# Substitutions in a minibinder for a thioredoxin domain protein

Target, thioredoxin domain-containing protein 9 homolog isoform X2 from Pentapetalae (possibly a single domain of it): MENVQQILENQVLTVAKAMEDKIDDEIAALDRLESDDIEVLREKRIKQMKKMAEKRSRWISLGHGDYSEIPSEKEFFSVVKASDRVVCHFYRENWPCKVMDKHLSVLAKQHIETRFVKIQAEKSPFLAEKLKIVVLPTLAVIKNAKVENYLGRRGGKNRVMWRVKEKERGTIFRL

Starting design, a 79-residue minibinder: MRNFTKKQKEQIAALQKDVDAFREAAEGYGAEEYDKAEEKATRRWIKKYGVEIVFQLIDLEPEEMVEALEKILRGEPPN

Predicted structure:
Amino acid sequence: MENVQQILENQVLTVAKAMEDKIDDEIAALDRLESDDIEVLREKRIKQMKKMAEKRSRWISLGHGDYSEIPSEKEFFSVVKASDRVVCHFYRENWPCKVMDKHLSVLAKQHIETRFVKIQAEKSPFLAEKLKIVVLPTLAVIKNAKVENYLGRRGGKNRVMWRVKEKERGTIFRL
Amino acid sequence: MRNFTKKQKEQIAALQKDVDAFREAAEGYGAEEYDKAEEKATRRWIKKYGVEIVFQLIDLEPEEMVEALEKILRGEPPN
């Protein structure tokens, strides 16, 4: 029994040592680089940082970071064309949808690369029919203008945790 | 996850069974019909379990959907 704790402690120390050795090897490799080589690596990092800042700025300009309502189905299609990743909450005025609004408002700030929107199910009859939206809230997870997942409440013993509509992905976005 | 007493967990589990049975019986309803039937059922559940227990379950379902969503957003499977 004492061996189990010692074995676990030794495994943690072994992993930590291996990580330290890898970092040390990387540092030594950097020390061997010529001054011009270090400048090339630095320029690469600066270029990558600028590229990421440009992505973030573009996401913010598209409305990412906010959780907002879209007024109609027309705007839904504009949103999914403009943003590579979208989560759309189909809602009615009911308590579960209000709870979902609270959660999605937080998630929108945490996932700047994803656009979070909501639309009233009554104002999206075409989408509601195509997605067979009956029970609300329903979340559509969209990537590159295609629905990847649906999450919603279902009848019977189905759990609220997932809903599979894999093969309707192209239909929504082939206007 | 909420901190629930043992009695509250038992009541939520019993309510979940009633909700599951309702949803199975309501399979095939249109959205408006489902909403009306769910409203009536919710009033019955409030009488049976009390308003606090019913609202606790309502909060749990969106939380479970959010957990699945977070896995998808990280590139993980939703289940």
């Amino acid at each position: 029994m004492e061996n189990v704790q010692q074995i676990l402690e030794n495994q943690v120390l072994t992993v930590a040592k291996a990580m330290e050795d890898k970092i040390d090897d990387e540092i030594a490799a950097l020390d061997r680089l010529e001054s011009d080589d270090i400048e090339v690596l630095r320029e690469k990092r600066i270029k990558q940082m600028k590229k990421m800042a440009e992505k973030r700025s573009r996401w913010i300009s598209l409305g990412h970071g906010d959780y907002s309502e879209i007024p109609s189905e027309k705007e839904f299609f504009s949103v999914v064309k403009a943003s590579d990743r979208v989560v759309c909450h189909f809602y009615r005025e009911n308590w579960p949808c209000k709870v979902m609004d609270k959660h999605l408002s937080v998630l929108a700030k945490q996932h700047i690369e994803t656009r979070f929107v909501k639309i009233q199910a009554e104002k999206s009859p075409f989408l509601a029919e195509k997605l067979k939206i009956v029970v609300l809230p329903t979340l559509a997870v969209i990537k590159n203008a295609k629905v990847e997942n649906y999450l919603g409440r279902r009848g019977g013993k189905n759990r609220v945790m997932w809903r599979v509509k894999e093969k309707e992905r192209g239909t929504i976005f082939r206007l | 996850m909420r901190n629930f007493t043992k009695k509250q967990k038992e009541q939520i589990a019993a309510l979940q069974k009633d909700v599951d049975a309702f949803r199975e019986a309501a399979e095939g309803y249109g959205a408006e019909e489902y909403d009306k039937a769910e409203e009536k059922a919710t009033r019955r559940w409030i009488k049976k379990y009390g308003v606090e227990i019913v609202f606790q379950l309502i909060d749990l379902e969106p939380e479970e959907m959010v957990e699945a969503l977070e896995k998808i957003l990280r590139g993980e499977p939703p289940n």

The site combines a largely nonpolar target surface, including Trp95, Pro96, Val99, Met100, Pro137 and Leu151, with loops carrying Arg92 and Arg153. The binder lays helix 3 along the nonpolar surface, while its acidic side chains pair with the arginines.

All structures and binding outcomes here come from computation, not experiment. Each variant is compared with the baseline, the best design up to that point.

## E67V

What does valine in place of this helix 3 glutamate do?

Prediction: computed binding is essentially unchanged. The binder settles a little differently, but neither side chain keeps contact with the target, so the added nonpolar surface has no apparent partner. The starting design remains the baseline.

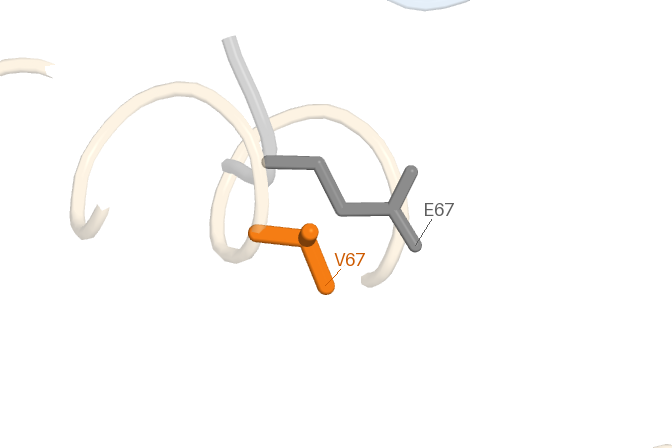
E67V, with no target residue near enough to draw; close-ups show the old side chain in gray, the new in orange and target residues in blue. Dashes in these pictures mark polar contacts in a single prediction; the discussion ignores those that don't recur across predictions.

## R23Y and E61L

What follows from removing charges in helices 1 and 3?

Prediction: computed binding goes down. Binder Tyr23 rests against target Arg153, ending a like-charge encounter, but Leu61 offers that arginine only nonpolar contact where Glu61 forms a salt bridge. The binder moves, and its Glu38 also loses a bridge to Arg153. Lost charge pairing may outweigh the relieved repulsion, although the substitutions cannot be judged separately. Neither is kept.

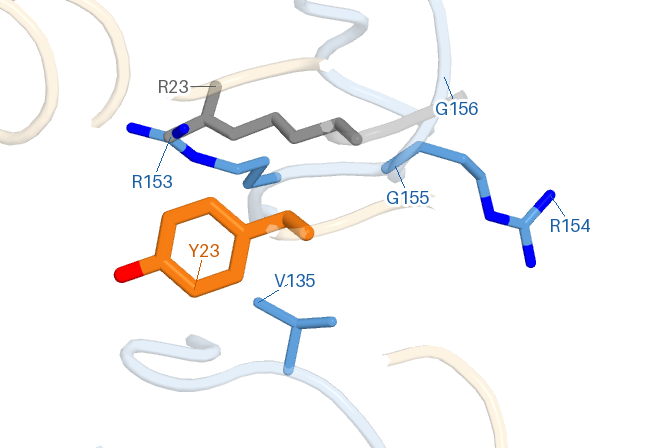
R23Y beside target Val135 and Arg153 through Gly156.

## E24S

Does a small, neutral serine matter here in helix 1?

Prediction: computed binding holds level. Neither Glu24 nor Ser24 consistently reaches the target. Binder Arg23 now leans on target Arg153, without evident benefit, and the baseline stands.

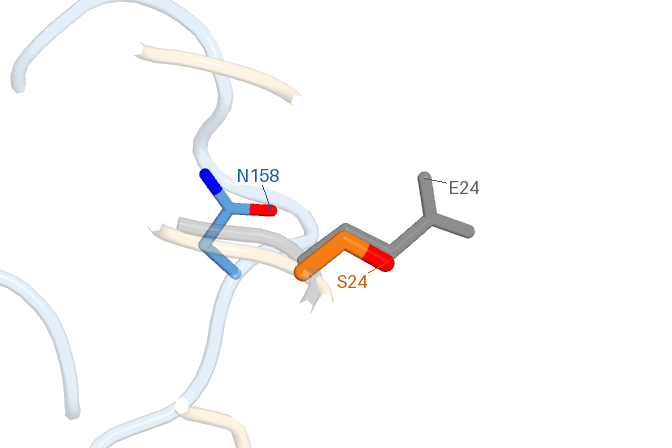
E24S near target Asn158, with the old binder overlaid on the new pose.

## D59E

What happens when this helix 3 acid is lengthened?

Prediction: computed binding goes up. Binder Asp59 grazes target Trp95 and Val99, whereas Glu59 only brushes Val99. The binder repositions, bringing its Glu76 near the like-charged target Glu148. These contacts do not explain the gain, though glutamate's greater preference for helices may contribute. D59E joins the baseline.

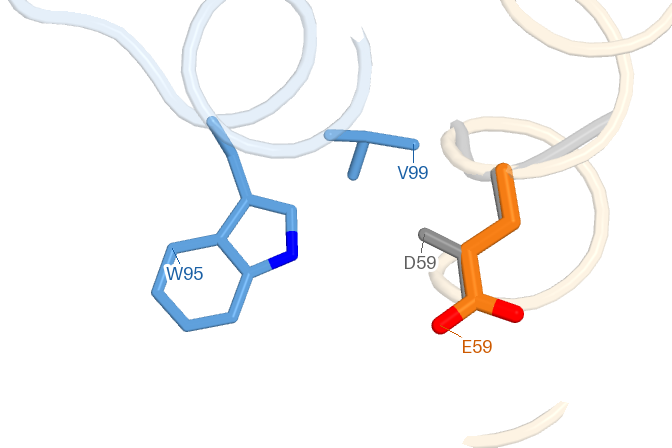
D59E with target Trp95 and Val99.

## F55K

How does lysine compare with phenylalanine in helix 3?

Prediction: there is no appreciable change in computed binding. Binder Lys55 lies against target Trp95, where Phe55 has no lasting contact in this baseline, and binder Glu76 is no longer close to target Glu148. Both changes look helpful, yet bring no clear advantage. Phe55 stays.

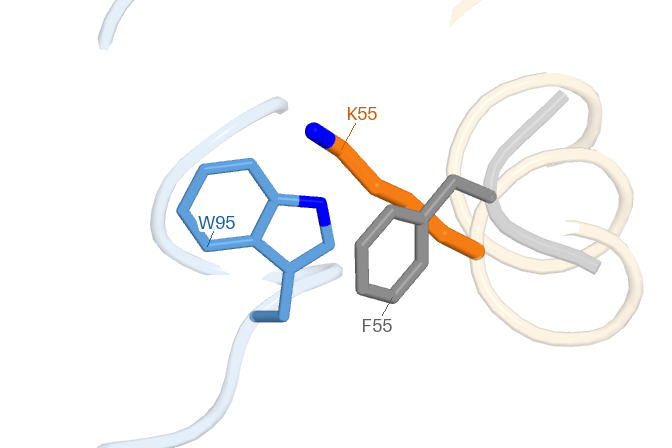
F55K next to target Trp95.

## Q16R and D35Q

What comes of adding arginine to helix 1 and neutralizing an acid in helix 2?

Prediction: the pair sends computed binding up. Binder Gln16 skims target Arg154, while Arg16 finds no regular partner. Binder Gln35 stays against target Arg92, replacing the aspartate's salt bridge with a hydrogen bond. The unfavorable approach of binder Glu76 to target Glu148 also disappears. A neutral amide seems an acceptable partner for Arg92, but neither substitution can take sole credit. Both are carried forward.

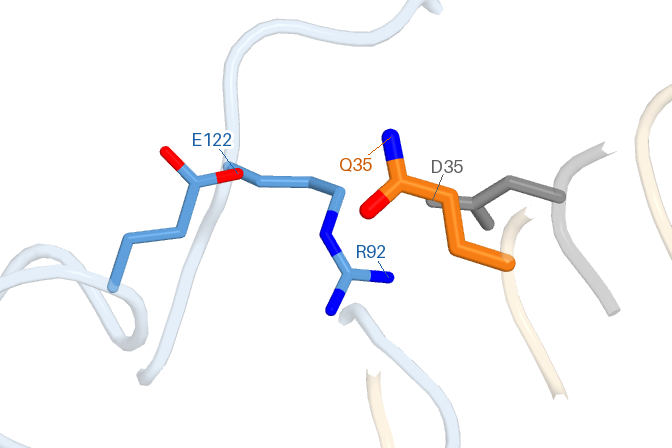
D35Q with target Arg92 and Glu122.

## Y34D and Q35E

How does helix 2 fare with two neighboring acids?

Prediction: computed binding goes down. Binder Tyr34 covers target Val134 and Val135, but Asp34 leaves them and merely grazes target Arg174 as the binder moves. Despite its complementary charge, binder Glu35 loses the hold that Gln35 has on target Arg92. A short, charged side chain is probably a poor match for the valines, though either lost interaction could matter. The pair is dropped.

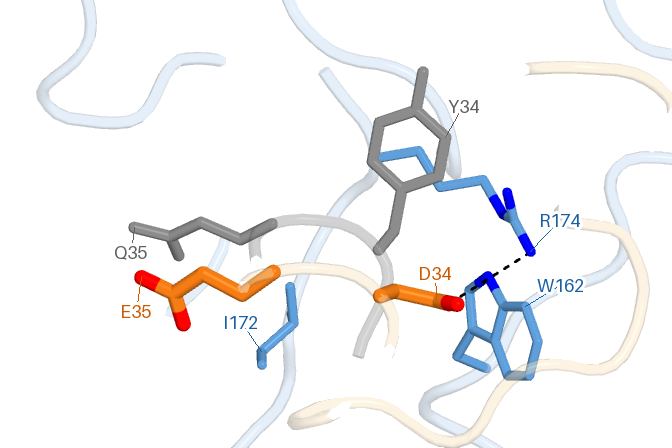
Y34D and Q35E with target Trp162, Ile172 and Arg174, the old binder overlaid on the new pose.

## R23Y and E38Q

What if the helix 1 tyrosine comes with an amide in helix 2?

Prediction: computed binding goes down sharply. Binder Arg23 lies against target Arg153 and Gly155; in the repositioned binder, Tyr23 meets Arg153 and Arg174. Binder Gln38 cannot form the glutamate's salt bridge to Arg153 and only brushes target Arg174 and Leu175. Both variants containing R23Y lose this bridge, so the tyrosine itself may share the blame. The baseline is retained.

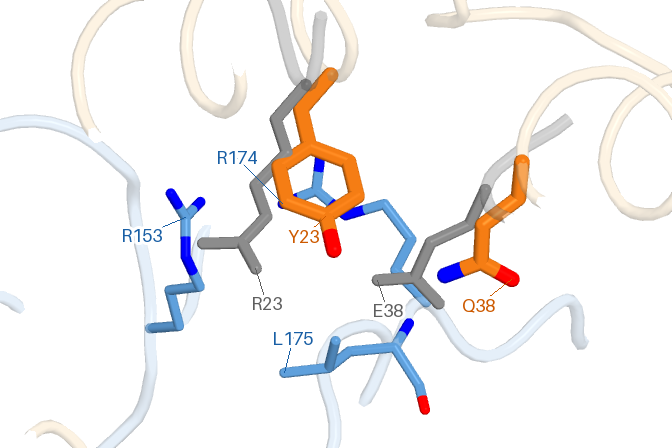
R23Y and E38Q with target Arg153, Arg174 and Leu175, the old binder overlaid on the new pose.

## R16N

Does asparagine suit this helix 1 position?

Prediction: computed binding goes down. Binder Asn16 gains a hydrogen bond to target Arg159, where Arg16 has no persistent contact, so the contacts do not account for the decline. Asparagine's weaker helix preference is one possible cause. Arg16 stays.

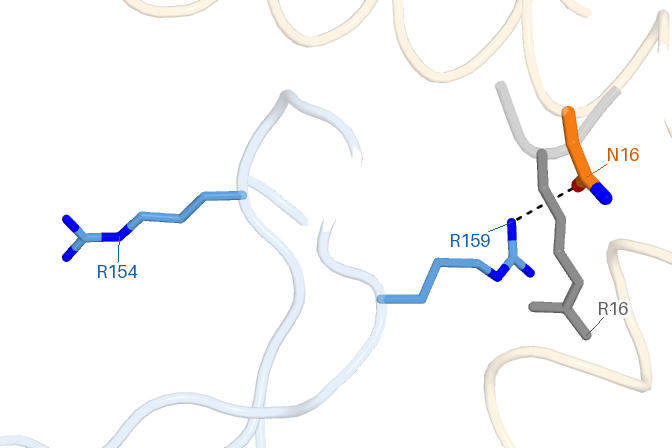
R16N near target Arg154 and Arg159.

## K36E

What does reversing this helix 2 charge do?

Prediction: computed binding stays about the same. Neither lysine nor glutamate engages the target, which probably explains the tolerance. The baseline keeps Lys36.

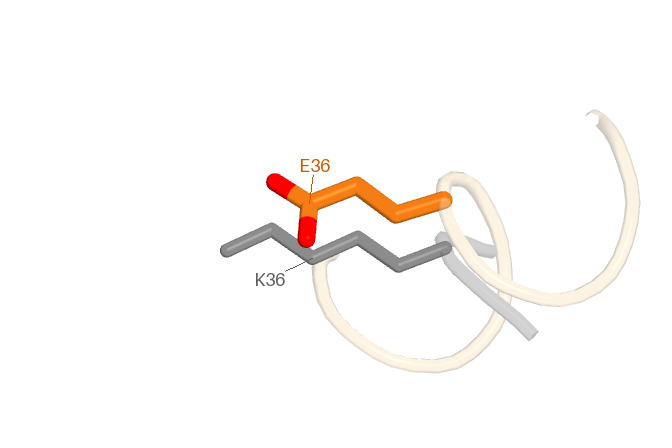
K36E, with no target residue close enough to show.

## M65F and E70I

What happens with an aromatic ring and a branched nonpolar side chain in helix 3?

Prediction: computed binding goes down by a large margin. Binder Met65 nestles among target Met100, Pro137, Leu139, Leu151 and Gly152. Phe65 gives up the leucines and reaches target Arg153 and Val160, while binder Ile70 touches target Leu107 just as Glu70 does.

Target Arg153 trades its bridge with binder Glu38 for one with Glu64 and comes near binder Arg16. Binder Val66 loses target Met100, and binder Arg23 loses target Gly155. The rigid ring may fit less well than flexible methionine, but E70I could also contribute. Both are discarded.

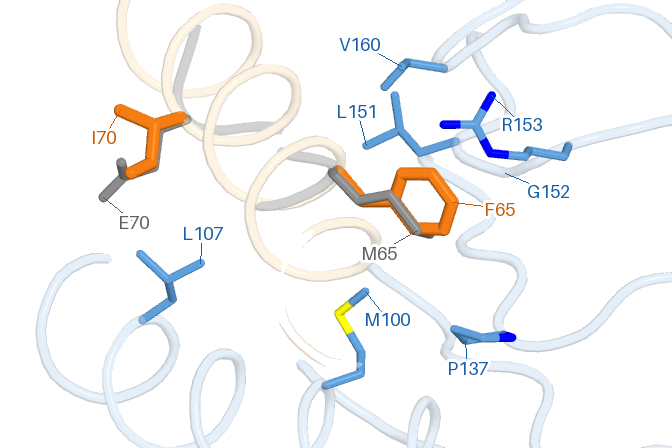
M65F and E70I among target Met100, Leu107, Pro137, Leu151, Gly152, Arg153 and Val160.

## E59D

What does restoring aspartate in helix 3 do in the current baseline?

Prediction: computed binding goes down. Both acids touch target Val99 only lightly. Binder Pro62 loses target Met100, while binder Pro78 gains target Met161. This reversal agrees with D59E and suggests that glutamate helps through the shape or placement of the helix. Glu59 is kept.

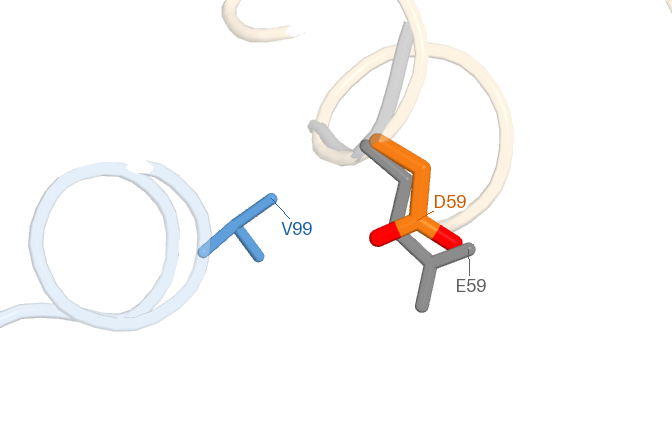
E59D beside target Val99.

## V19A and P62I

What follows from alanine in helix 1 and isoleucine in helix 3?

Prediction: computed binding goes up. Neither valine nor alanine at binder position 19 holds a target contact. Binder Ile62 keeps the proline's contacts with target Pro96, Val99 and Met100 and adds Pro137. Binder Glu24 also meets target Gly155, and binder Phe55 meets target Trp95, although binder Met65 loses target Leu139.

Isoleucine plausibly fills the nonpolar patch better, and it supplies the backbone NH that proline lacks. V19A may still help indirectly. Both enter the baseline.

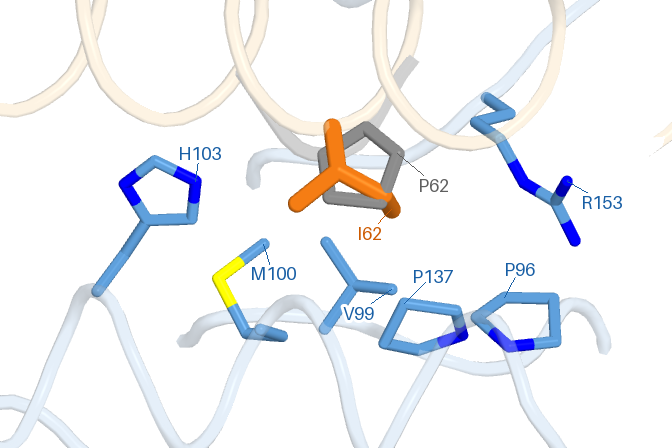
P62I among target Pro96, Val99, Met100, His103, Pro137 and Arg153.

## N79K

Does a positive side chain at the binder's C-terminus matter?

Prediction: computed binding shows no real change. Neither residue at this loop position settles on the target. Binder Leu73 gains a backbone hydrogen bond to target Arg85 and contact with target Phe116, while binder Asp20 loses its salt bridge to target Arg159. These changes may offset each other. Asn79 stays.

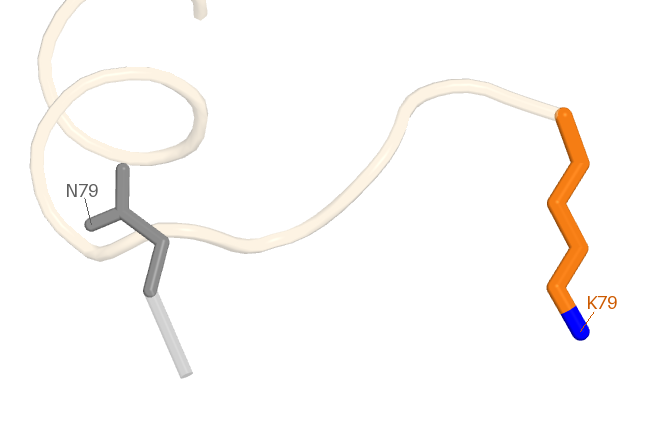
N79K, with the old binder overlaid on the new pose and no target residue near enough to draw.

## E39K

What happens when this helix 2 acid becomes a base?

Prediction: computed binding is about even with the baseline. Binder Glu39 forms a salt bridge with target Arg92, and Lys39 has no stable contact. That bridge appears dispensable here, but the substitution offers no gain and is not adopted.

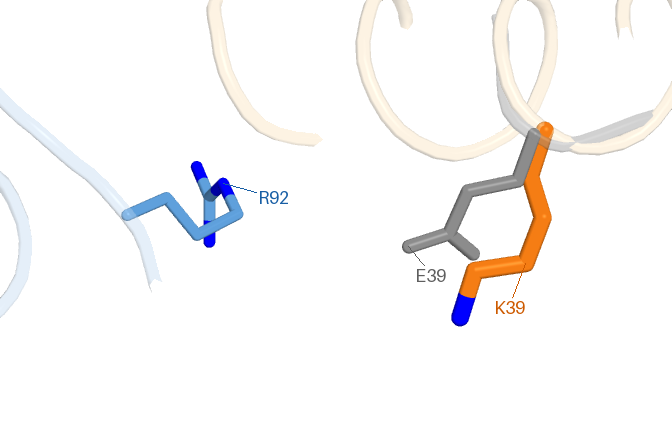
E39K with target Arg92.

## Y34L and N79D

How do leucine in helix 2 and aspartate at the C-terminus fare?

Prediction: computed binding remains much the same. Binder Leu34 covers target Val134 and Val135 as tyrosine does, and binder Ala31 adds contact with Val134. Position 79 stays unengaged. Nonpolar bulk seems sufficient at position 34. Binder Glu38 also loses its bridge to target Arg153, so that loss need not bring a net penalty. The baseline is unchanged.

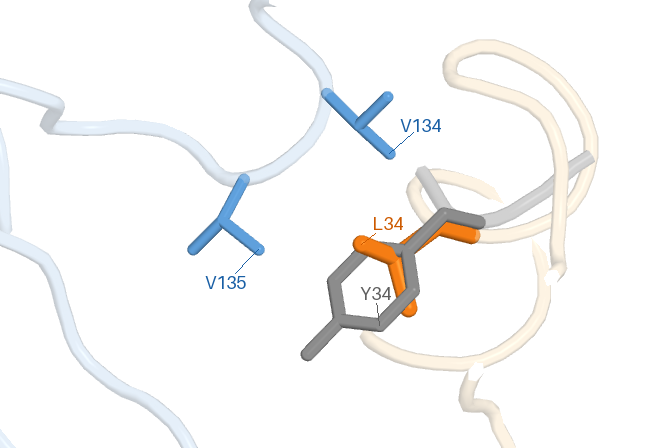
Y34L against target Val134 and Val135.

## What the target wants

The best design overall: MRNFTKKQKEQIAALRKDADAFREAAEGYGAEEYQKAEEKATRRWIKKYGVEIVFQLIELEIEEMVEALEKILRGEPPN

It carries Q16R, V19A, D35Q, D59E and P62I. Its computed binding is far above that of the starting design, and its interface is predicted with confidence.

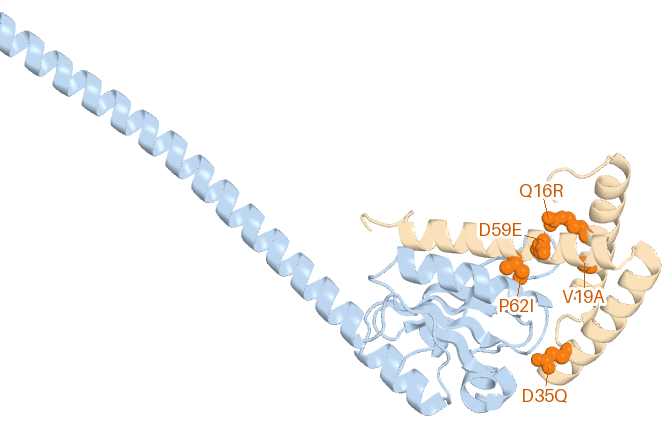
The final complex, with the target pale blue, the binder pale orange and side chains that differ from the start as orange spheres.

The predictions favor a mostly nonpolar face on binder helix 3. Phe55 and Ile58 meet target Trp95, while Ile62, Met65 and Val66 gather around target Met100. Leu69 and Ile72 cover target Leu151, and Leu73 reaches target His111. Several of these positions are never varied, so their support is structural only.

Around that face, the models favor glutamate over aspartate at binder position 59 and arginine over asparagine at 16. They accept tyrosine or leucine at 34 against the target's valines and glutamine at 35 beside target Arg92. Binder Glu38 and Glu61 complement target Arg153 and look worth keeping, while positions 36, 39, 67 and 79 tolerate the substitutions tried.

The predictions argue against R23Y combined with removal of either acid facing target Arg153, against acids at both binder positions 34 and 35, and against M65F with E70I. An extra hydrogen bond or contact does not by itself ensure better computed binding.